# Nanobody changes at the BdrN interface

The target is the bacterial protein BdrN: MADVSPSWKDWHCYRNPLRVYSPDFDILVSYFNEVYPIIDASDNTERDRFDVCFDNWIKKDYWIKIIHNIEVDLINSSKDEQEFLNTFITWIKEALQHTSVIVVEGNL

The starting nanobody, numbered sequentially along its chain, is: QVQLQESGGGLVQAGGSLRLSCAASGSDFIINVMGWYRQAPGKEREFVAAITYGGTTRYRDSVKGRFTISRDNAKNTVYLQMNSLKPEDTAVYYCAAFVIYGPDYSQYWGQGTQVTVSS

Backbone model:
């Protein structure tokens, strides 16, 4: 189980985190790993892969790639996957109107 | 209410090429994904290729390197360039479109165009 939430202290709406449970989260991990390696926004160091146990500070440019990779797969996804993935990218798109970084928290 | 019209199917010898087109009409929204499926007699429909409005592509493994998907966003038209065709590519090819309306979405299908590859 992992939370996806805006990372900025100045995020005044206190958005409820989007909670994602297995097996839905396992689907997302594939997409996250497609954009790695990234420069993690928390400390500006390169990370080789998505870490399911730690916080992943993913910048907007990487999120745009994640969104596009999910979108291309929607047409070939099951109905349940389409509903989940579209809900997820809709949430991410809205969050990106207010922040340039979204944190995916590993919660194991 | 999106309508999809395929064209470009036909009969071709193995090793040959065909280019399929599919024009979309009737959409007030951008068409987020356009793509192609195919169905041979007695088989389930299978994914062939897809392309987003922004140009991100996916391909079925068996067509990678032989087929190329592209789109013209101004015309709402998707193309499938099919090279090095094999008899196993014989099928009815269906155009598909996926439109996102915020939290909602719809998927649309064309009527299909026959591709026959003779040995």
């Amino acid at each position: 189980m992992a939370d996806v939430s805006p990372s900025w202290k100045d995020w005044h709406c206190y958005r409820n985190p989007l909670r994602v449970y297995s097996p839905d989260f396992d689907i997302l991990v594939s997409y996250f790993n497609e954009v790695y390696p990234i420069i993690d926004a928390s400390d500006n160091t390169e990370r080789d892969r998505f870490d399911v146990c730690f916080d992943n500070w993913i910048k907007k440019d990487y999120w745009i790639k994640i969104i596009h990779n999910i979108e291309v797969d929607l047409i070939n996804s099951s109905k349940d996957e389409q509903e989940f993935l579209n809900t997820f990218i809709t949430w991410i798109k809205e969050a990106l109107q207010h922040t340039s970084v979204i944190v995916v928290e590993g919660n194991l | 209410q999106v309508q999809l019209q395929e064209s470009g199917g036909g009969l071709v010898q193995a090793g040959g090429s065909l280019r399929l087109s599919c024009a979309a009409s009737g959409s007030d929204f951008i068409i987020n994904v356009m793509g192609w499926y195919r169905q041979a007699p007695g088989k389930e429909r299978e994914f062939v290729a897809a392309i987003t409005y922004g140009g991100t592509t996916r391909y079925r493994d068996s067509v990678k390197g032989r087929f190329t998907i592209s789109r013209d966003n101004a015309k709402n038209t998707v193309y499938l360039q099919m090279n090095s065709l094999k008899p196993e590519d014989t099928a009815v090819y269906y155009c598909a479109a996926f439109v996102i309306y915020g939290p909602d979405y719809s998927q649309y299908w064309g009527q299909g165009t026959q591709v026959t590859v003779s040995s």

All structures and outcomes here come from prediction, and none has been measured.

## The binder surface facing target His68 to Ile75

The first variant changes Ala97→Val in the binder's CDR3, and the predicted effect is negative. Ala97 only grazes target Ile75, and with valine the complex can no longer be modelled reliably. The contacts don't explain this, though a branched side chain may fit poorly at the base of the loop. The starting design remains the parent sequence, the one on which the next change is made.

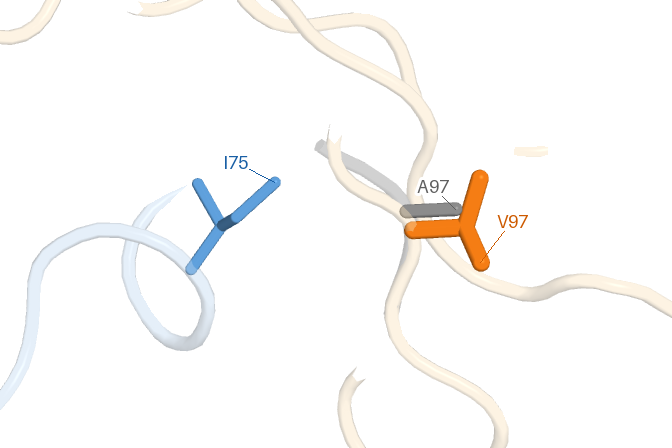
Ala97→Val beside target Ile75, with the old side chain in gray, the new one in orange and the target in blue. The close-ups each come from a single predicted structure, whose polar contacts are dashed; a bond that most other predictions lack is treated as absent in the text.

Thr52→Ile, in CDR2, has a large positive predicted effect. Threonine rests against target Glu71 and Val72. Isoleucine keeps both contacts and also reaches target His68, a helical turn away, while binder Val33 gives up its contact with Val72. The likely explanation is that a larger, wholly nonpolar side chain covers this face of the helix better than a small one bearing a hydroxyl. Ile52 joins the parent sequence.

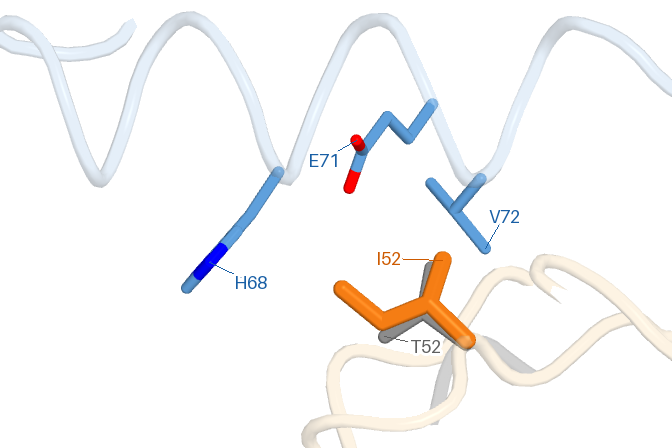
Thr52→Ile with target His68, Glu71 and Val72.

## CDR3 and the nearby CDR2 strand

For Tyr105→Leu in CDR3, the predicted effect is negative. Tyrosine lies along target Gln82, Glu83 and Asn86 and forms a hydrogen bond with the backbone of Glu83. Leucine touches the same residues, but its side chain cannot make that bond. Binder Gln107 also loses its hydrogen bond to target Gln82, and binder Arg58 no longer packs against target Asp73. A broad ring with a polar tip probably suits this polar stretch better, and Tyr105 stays.

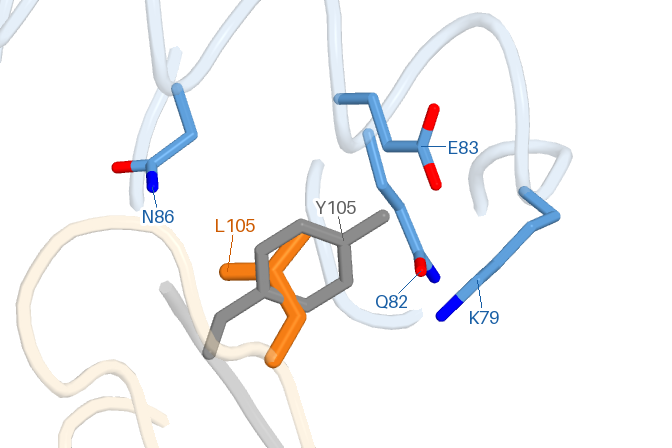
Tyr105→Leu with target Lys79, Gln82, Glu83 and Asn86.

Thr57→Ile in CDR2 is predicted to be neutral. Either side chain makes only glancing contact with target Val72. The same substitution helps at position 52, but here the extra nonpolar surface seems to have little target to cover. The parent sequence keeps Thr57.

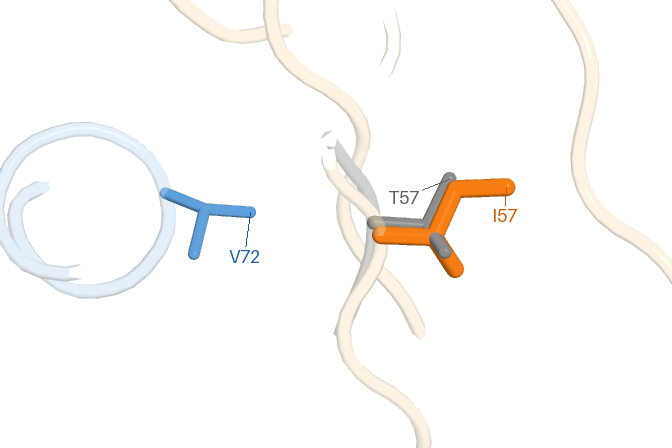
Thr57→Ile near target Val72.

With Ala96→Leu at the start of CDR3, the predicted effect is positive. Alanine already touches target Ile75. Leucine does too, and now binder Phe47 and Ala50 also close in on that residue. The variant gives up the contact between binder Thr56 and target His68, along with the hydrogen bond from binder Gln107 to the Ile75 backbone. A snugger hydrophobic pocket around Ile75 apparently outweighs those losses, and Leu96 is carried forward.

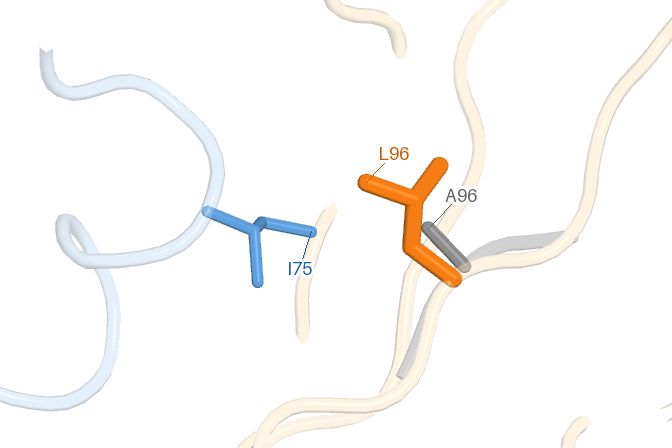
Ala96→Leu beside target Ile75.

Tyr105→Glu gives a strongly negative predicted effect. In the parent sequence the ring spans target Gln82, Glu83 and Asn86, whereas the variant has no dependable placement on the target. Glutamate removes the aromatic surface and would bring a negative charge near Glu83, which may be why it fares worse than leucine does. The change is dropped.

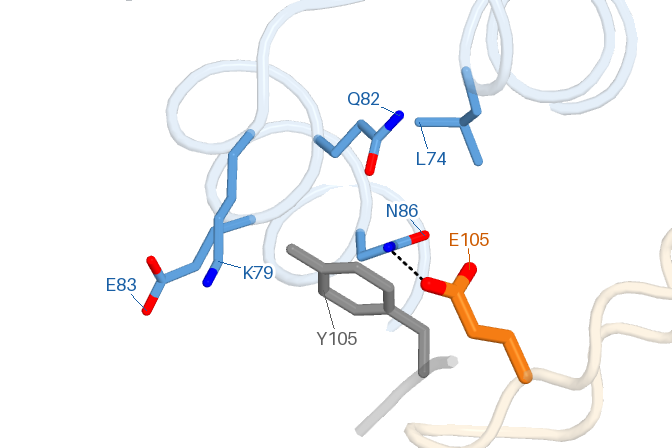
Tyr105→Glu with target Leu74, Lys79, Gln82, Glu83 and Asn86.

## The three loops around target Glu71, Val72 and Asn86

In CDR1, Val33→Asp has a large negative predicted effect. Valine sits against target Ile75, and with aspartate no convincing complex emerges. Burying a carboxylate beside a hydrophobic side chain means stripping away its water with little in return, and nearby target Glu71 could add repulsion. Val33 is retained.

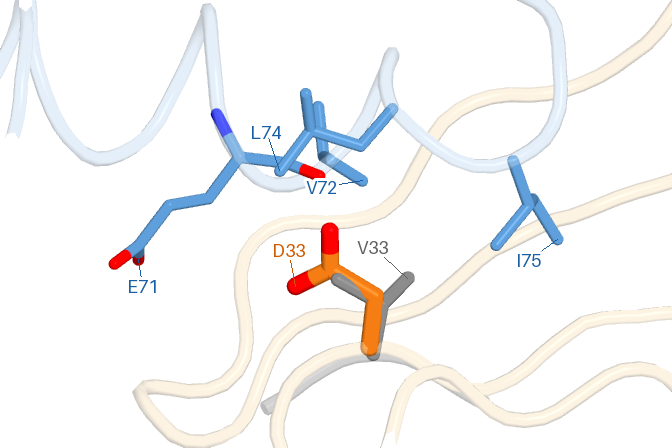
Val33→Asp overlaid on the parent's pose, with target Glu71, Val72, Leu74 and Ile75.

The prediction hardly moves for Asp104→Glu in CDR3. Both acids merely brush target Asn86, so the extra methylene group finds no new partner. The parent sequence is unchanged.

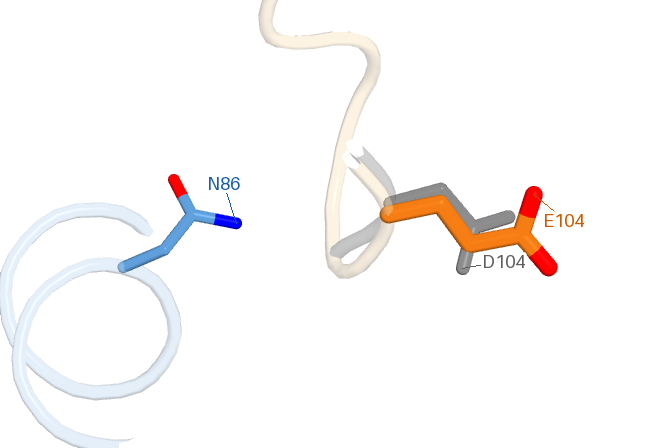
Asp104→Glu near target Asn86.

The predicted effect of Arg58→Tyr in CDR2 is strongly negative. Arginine forms salt bridges with target Glu34 and Asp73 and lies against Val72 and Asp73. With tyrosine, the binder's position becomes uncertain. A ring can offer packing but cannot balance two acidic groups, so the lost positive charge is the likeliest cause. Arg58 stays.

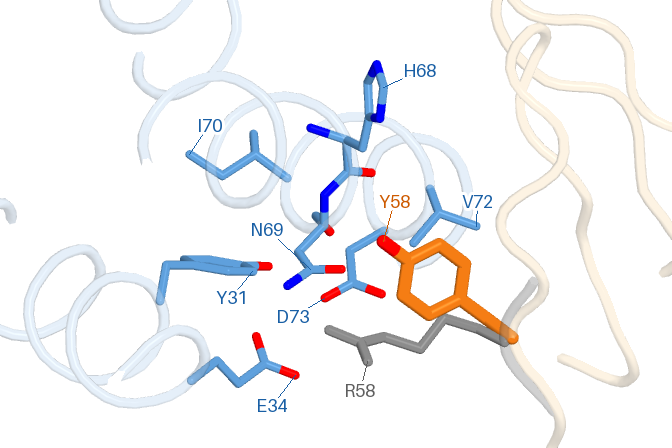
Arg58→Tyr overlaid on the parent's pose, with target residues including Glu34, Val72 and Asp73.

Gly54→Glu, also in CDR2, has a positive predicted effect. Glycine has no consistent contact with the target, while glutamate reaches target His68, and binder Val33 picks up a contact with target Glu71. The new carboxylate is also close to Glu71, a pairing that should be unfavorable. The added packing seems to be worth more than the repulsion costs, although this variant cannot show whether the charge itself is useful. The parent sequence now carries Ile52, Glu54 and Leu96.

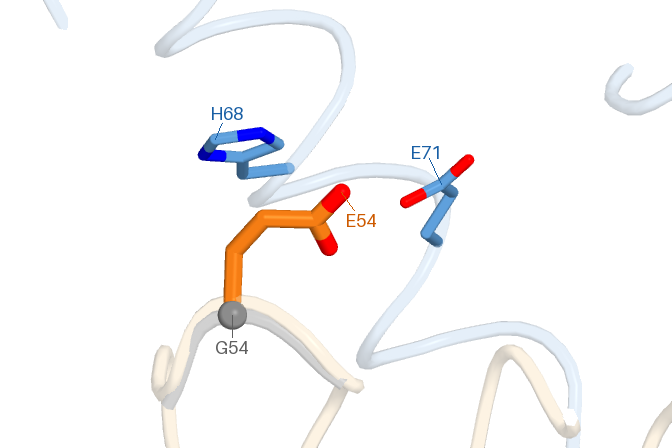
Gly54→Glu with target His68 and Glu71.

Reversing a CDR3 charge with Asp104→Arg is neutral in the prediction. Arginine, like aspartate, only skims target Asn86. Since neither a longer acid nor a base makes much difference, this side chain probably faces solvent. Asp104 is left in place.

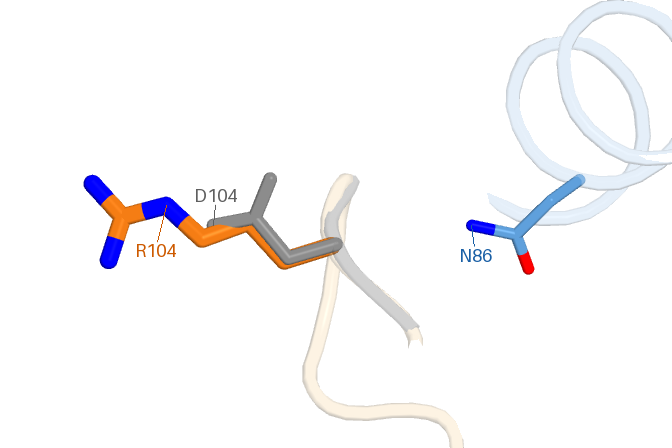
Asp104→Arg near target Asn86.

Ile52→Thr restores the starting residue, and its predicted effect is negative. Position 52 still meets target Glu71 and Val72 but lets go of His68. Binder Val33 regains contact with target Val72, and binder Thr56 with target His68, yet these do not appear to compensate. Isoleucine thus remains useful even with Glu54 in the sequence, and it is kept.

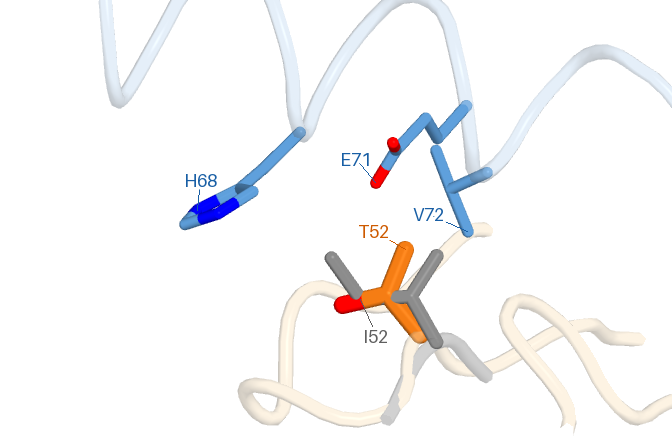
Ile52→Thr with target His68, Glu71 and Val72.

## Around target Leu74 and Ile75

Phe98→Leu in CDR3 has essentially no predicted effect. Phenylalanine contacts target Leu74, Ile75 and Gln82, and leucine holds on to the two hydrophobic partners. Elsewhere, binder Tyr105 gains a hydrogen bond to Gln82, and binder Val33 loses touch with target Glu71. The main requirement here appears to be nonpolar cover for Leu74 and Ile75, which does not take a ring. The parent sequence keeps Phe98.

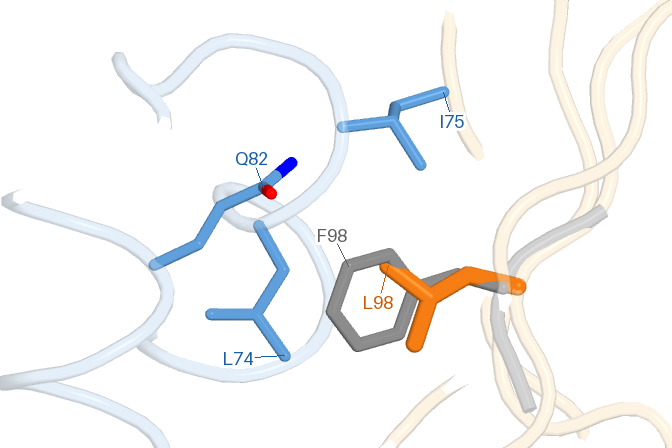
Phe98→Leu with target Leu74, Ile75 and Gln82.

For Gly35→Trp at the end of CDR1, the predicted effect is large and negative. Glycine has only marginal contact with target Ile75, and the tryptophan variant yields no trustworthy complex. Glycine probably matters for the room it leaves, since an indole could occupy the space that Ile75 needs. The change is discarded.

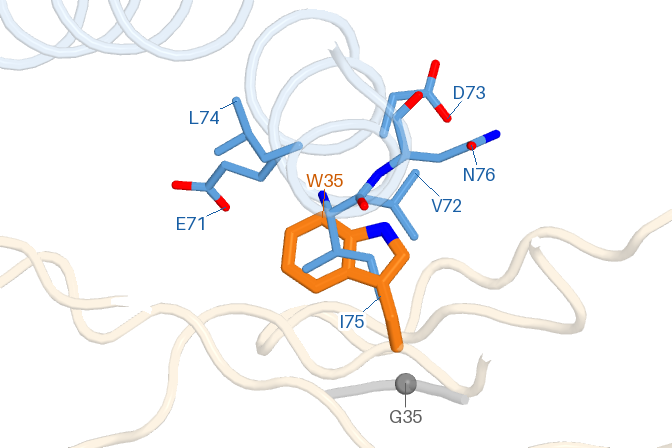
Gly35→Trp overlaid on the parent's pose, with target Glu71 through Asn76.

## CDR2 beside target Val72 and Asp73

Ile51→Met comes out strongly negative in the prediction. Isoleucine scarcely meets target Val72, yet with methionine the binder cannot be placed with confidence. Target contacts do not account for this. One possibility is that Ile51 supports CDR2 from within the nanobody, where a flexible, unbranched side chain is a poor substitute. Ile51 is retained.

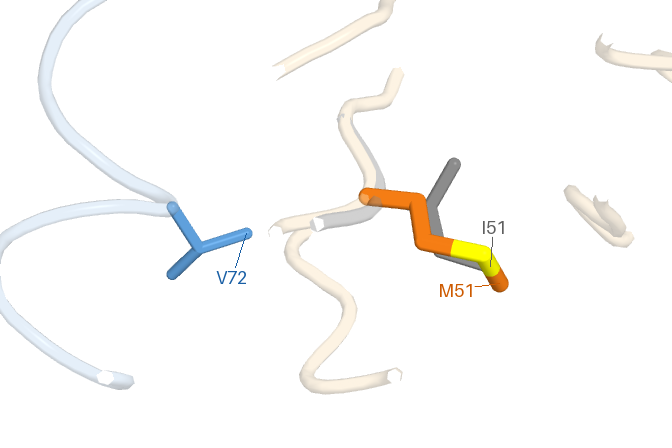
Ile51→Met overlaid on the parent's pose, near target Val72.

Arg58→Tyr comes up again, now in the parent sequence containing Glu54, and the predicted effect is once more strongly negative. The change removes the arginine that pairs with target Glu34 and Asp73 and leans on Val72, leaving no well-defined complex. Seeing this in two backgrounds strengthens the case that the salt bridges matter, and Arg58 remains.

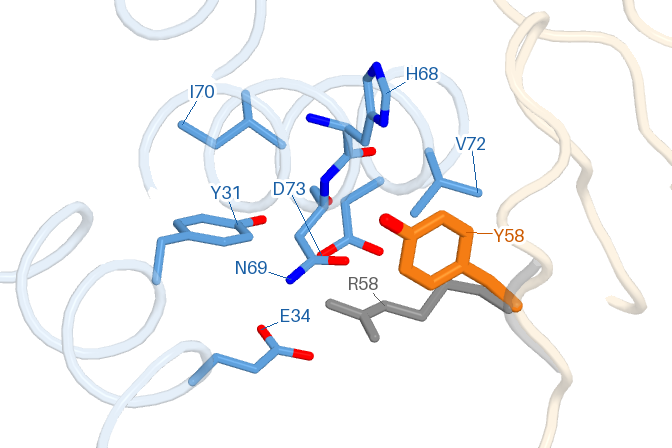
Arg58→Tyr overlaid on the parent's pose, with target Glu34, Val72, Asp73 and their neighbors.

## CDR3 along target Gln82 to Thr90

Repeating Tyr105→Leu in the current parent sequence gives a negative predicted effect. This time leucine touches target Gln82 and Asn86 but loses the contact tyrosine has with Glu83. Binder Ala50 and Phe98 also come away from target Ile75, and binder Val33 from target Glu71. New contacts from binder Thr56 to target His68 and from binder Ile100 to target Leu74 do not seem to make up for that. Tyrosine has no hydrogen bond to Glu83 in this parent, so its advantage probably lies largely in the ring's shape and reach. It is kept.

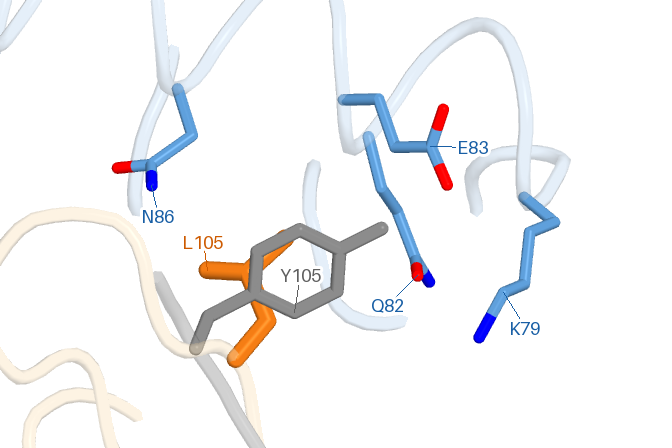
Tyr105→Leu beside target Lys79, Gln82, Glu83 and Asn86.

Ile100→Gly in CDR3 has a large negative predicted effect. Isoleucine lightly touches target Glu71, Leu74, Asn86 and Ile89, while glycine makes no lasting contact. The backbone hydrogen bond from binder Pro103 to target Asn86 disappears, as does the contact of binder Val33 with target Glu71. In exchange, binder Thr56 reaches target His68 and binder Tyr105 hydrogen-bonds to target Gln82. Several light contacts may add up, and glycine may also loosen the loop that presents Pro103. The change is not carried forward.

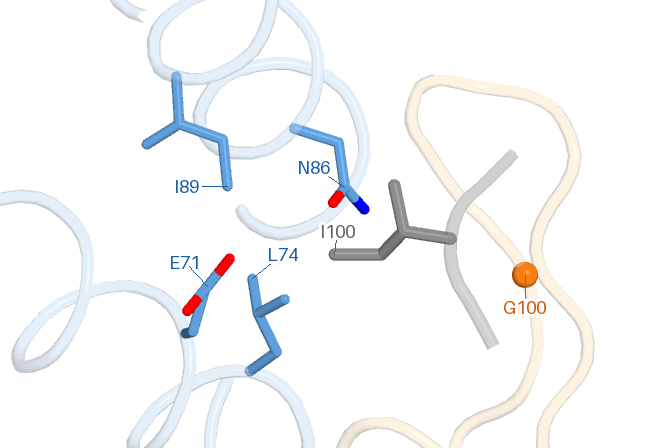
Ile100→Gly with target Glu71, Leu74, Asn86 and Ile89.

## The whole interface

The best design combines Thr52→Ile, Gly54→Glu and Ala96→Leu. Relative to the start, the predicted effect is large and positive, and the interface is modelled with confidence.

Its sequence is: QVQLQESGGGLVQAGGSLRLSCAASGSDFIINVMGWYRQAPGKEREFVAAIIYEGTTRYRDSVKGRFTISRDNAKNTVYLQMNSLKPEDTAVYYCLAFVIYGPDYSQYWGQGTQVTVSS

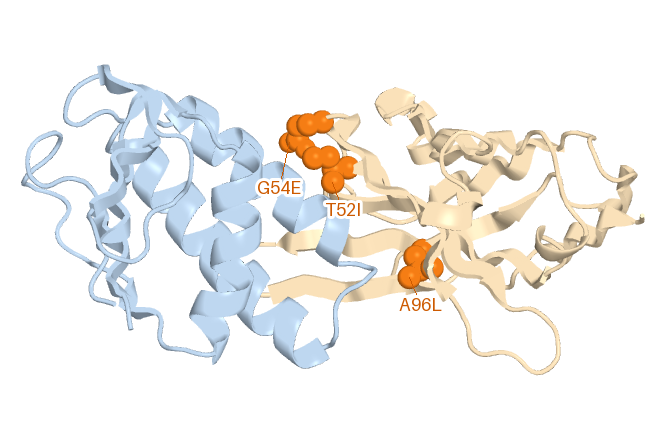
The final complex, with the target in pale blue, the binder in pale orange and the changed side chains Ile52, Glu54 and Leu96 as orange spheres.

The predictions favor a binder that encloses target Ile75 in a close-fitting nonpolar pocket. Binder Val33, Phe47, Ala50, Leu96 and Phe98 form its walls, and binder Tyr37 hydrogen-bonds to the Ile75 backbone. Leucine is preferred to alanine at 96, leucine and phenylalanine serve about equally at 98, and position 35 probably needs to stay small.

Along target His68 to Asp73, the favored binder has hydrophobic isoleucine at 52, a side chain at 54 that reaches His68, and arginine at 58 to pair with target Glu34 and Asp73. On the target helix spanning Gln82 to Thr90, it places the ring of Tyr105, a hydrogen bond from Gln107, and backbone hydrogen bonds from Gly102 and Pro103, which Ile100 probably helps to position.

The predictions argue against an acid at binder position 33 or 105, leucine at 105, a bulky residue at 35, and tyrosine in place of Arg58. Sparse contact with the target does not make a position safe to change: binder positions 57 and 104 tolerate the substitutions tried, but methionine at 51 and glycine at 100 both carry a large predicted cost.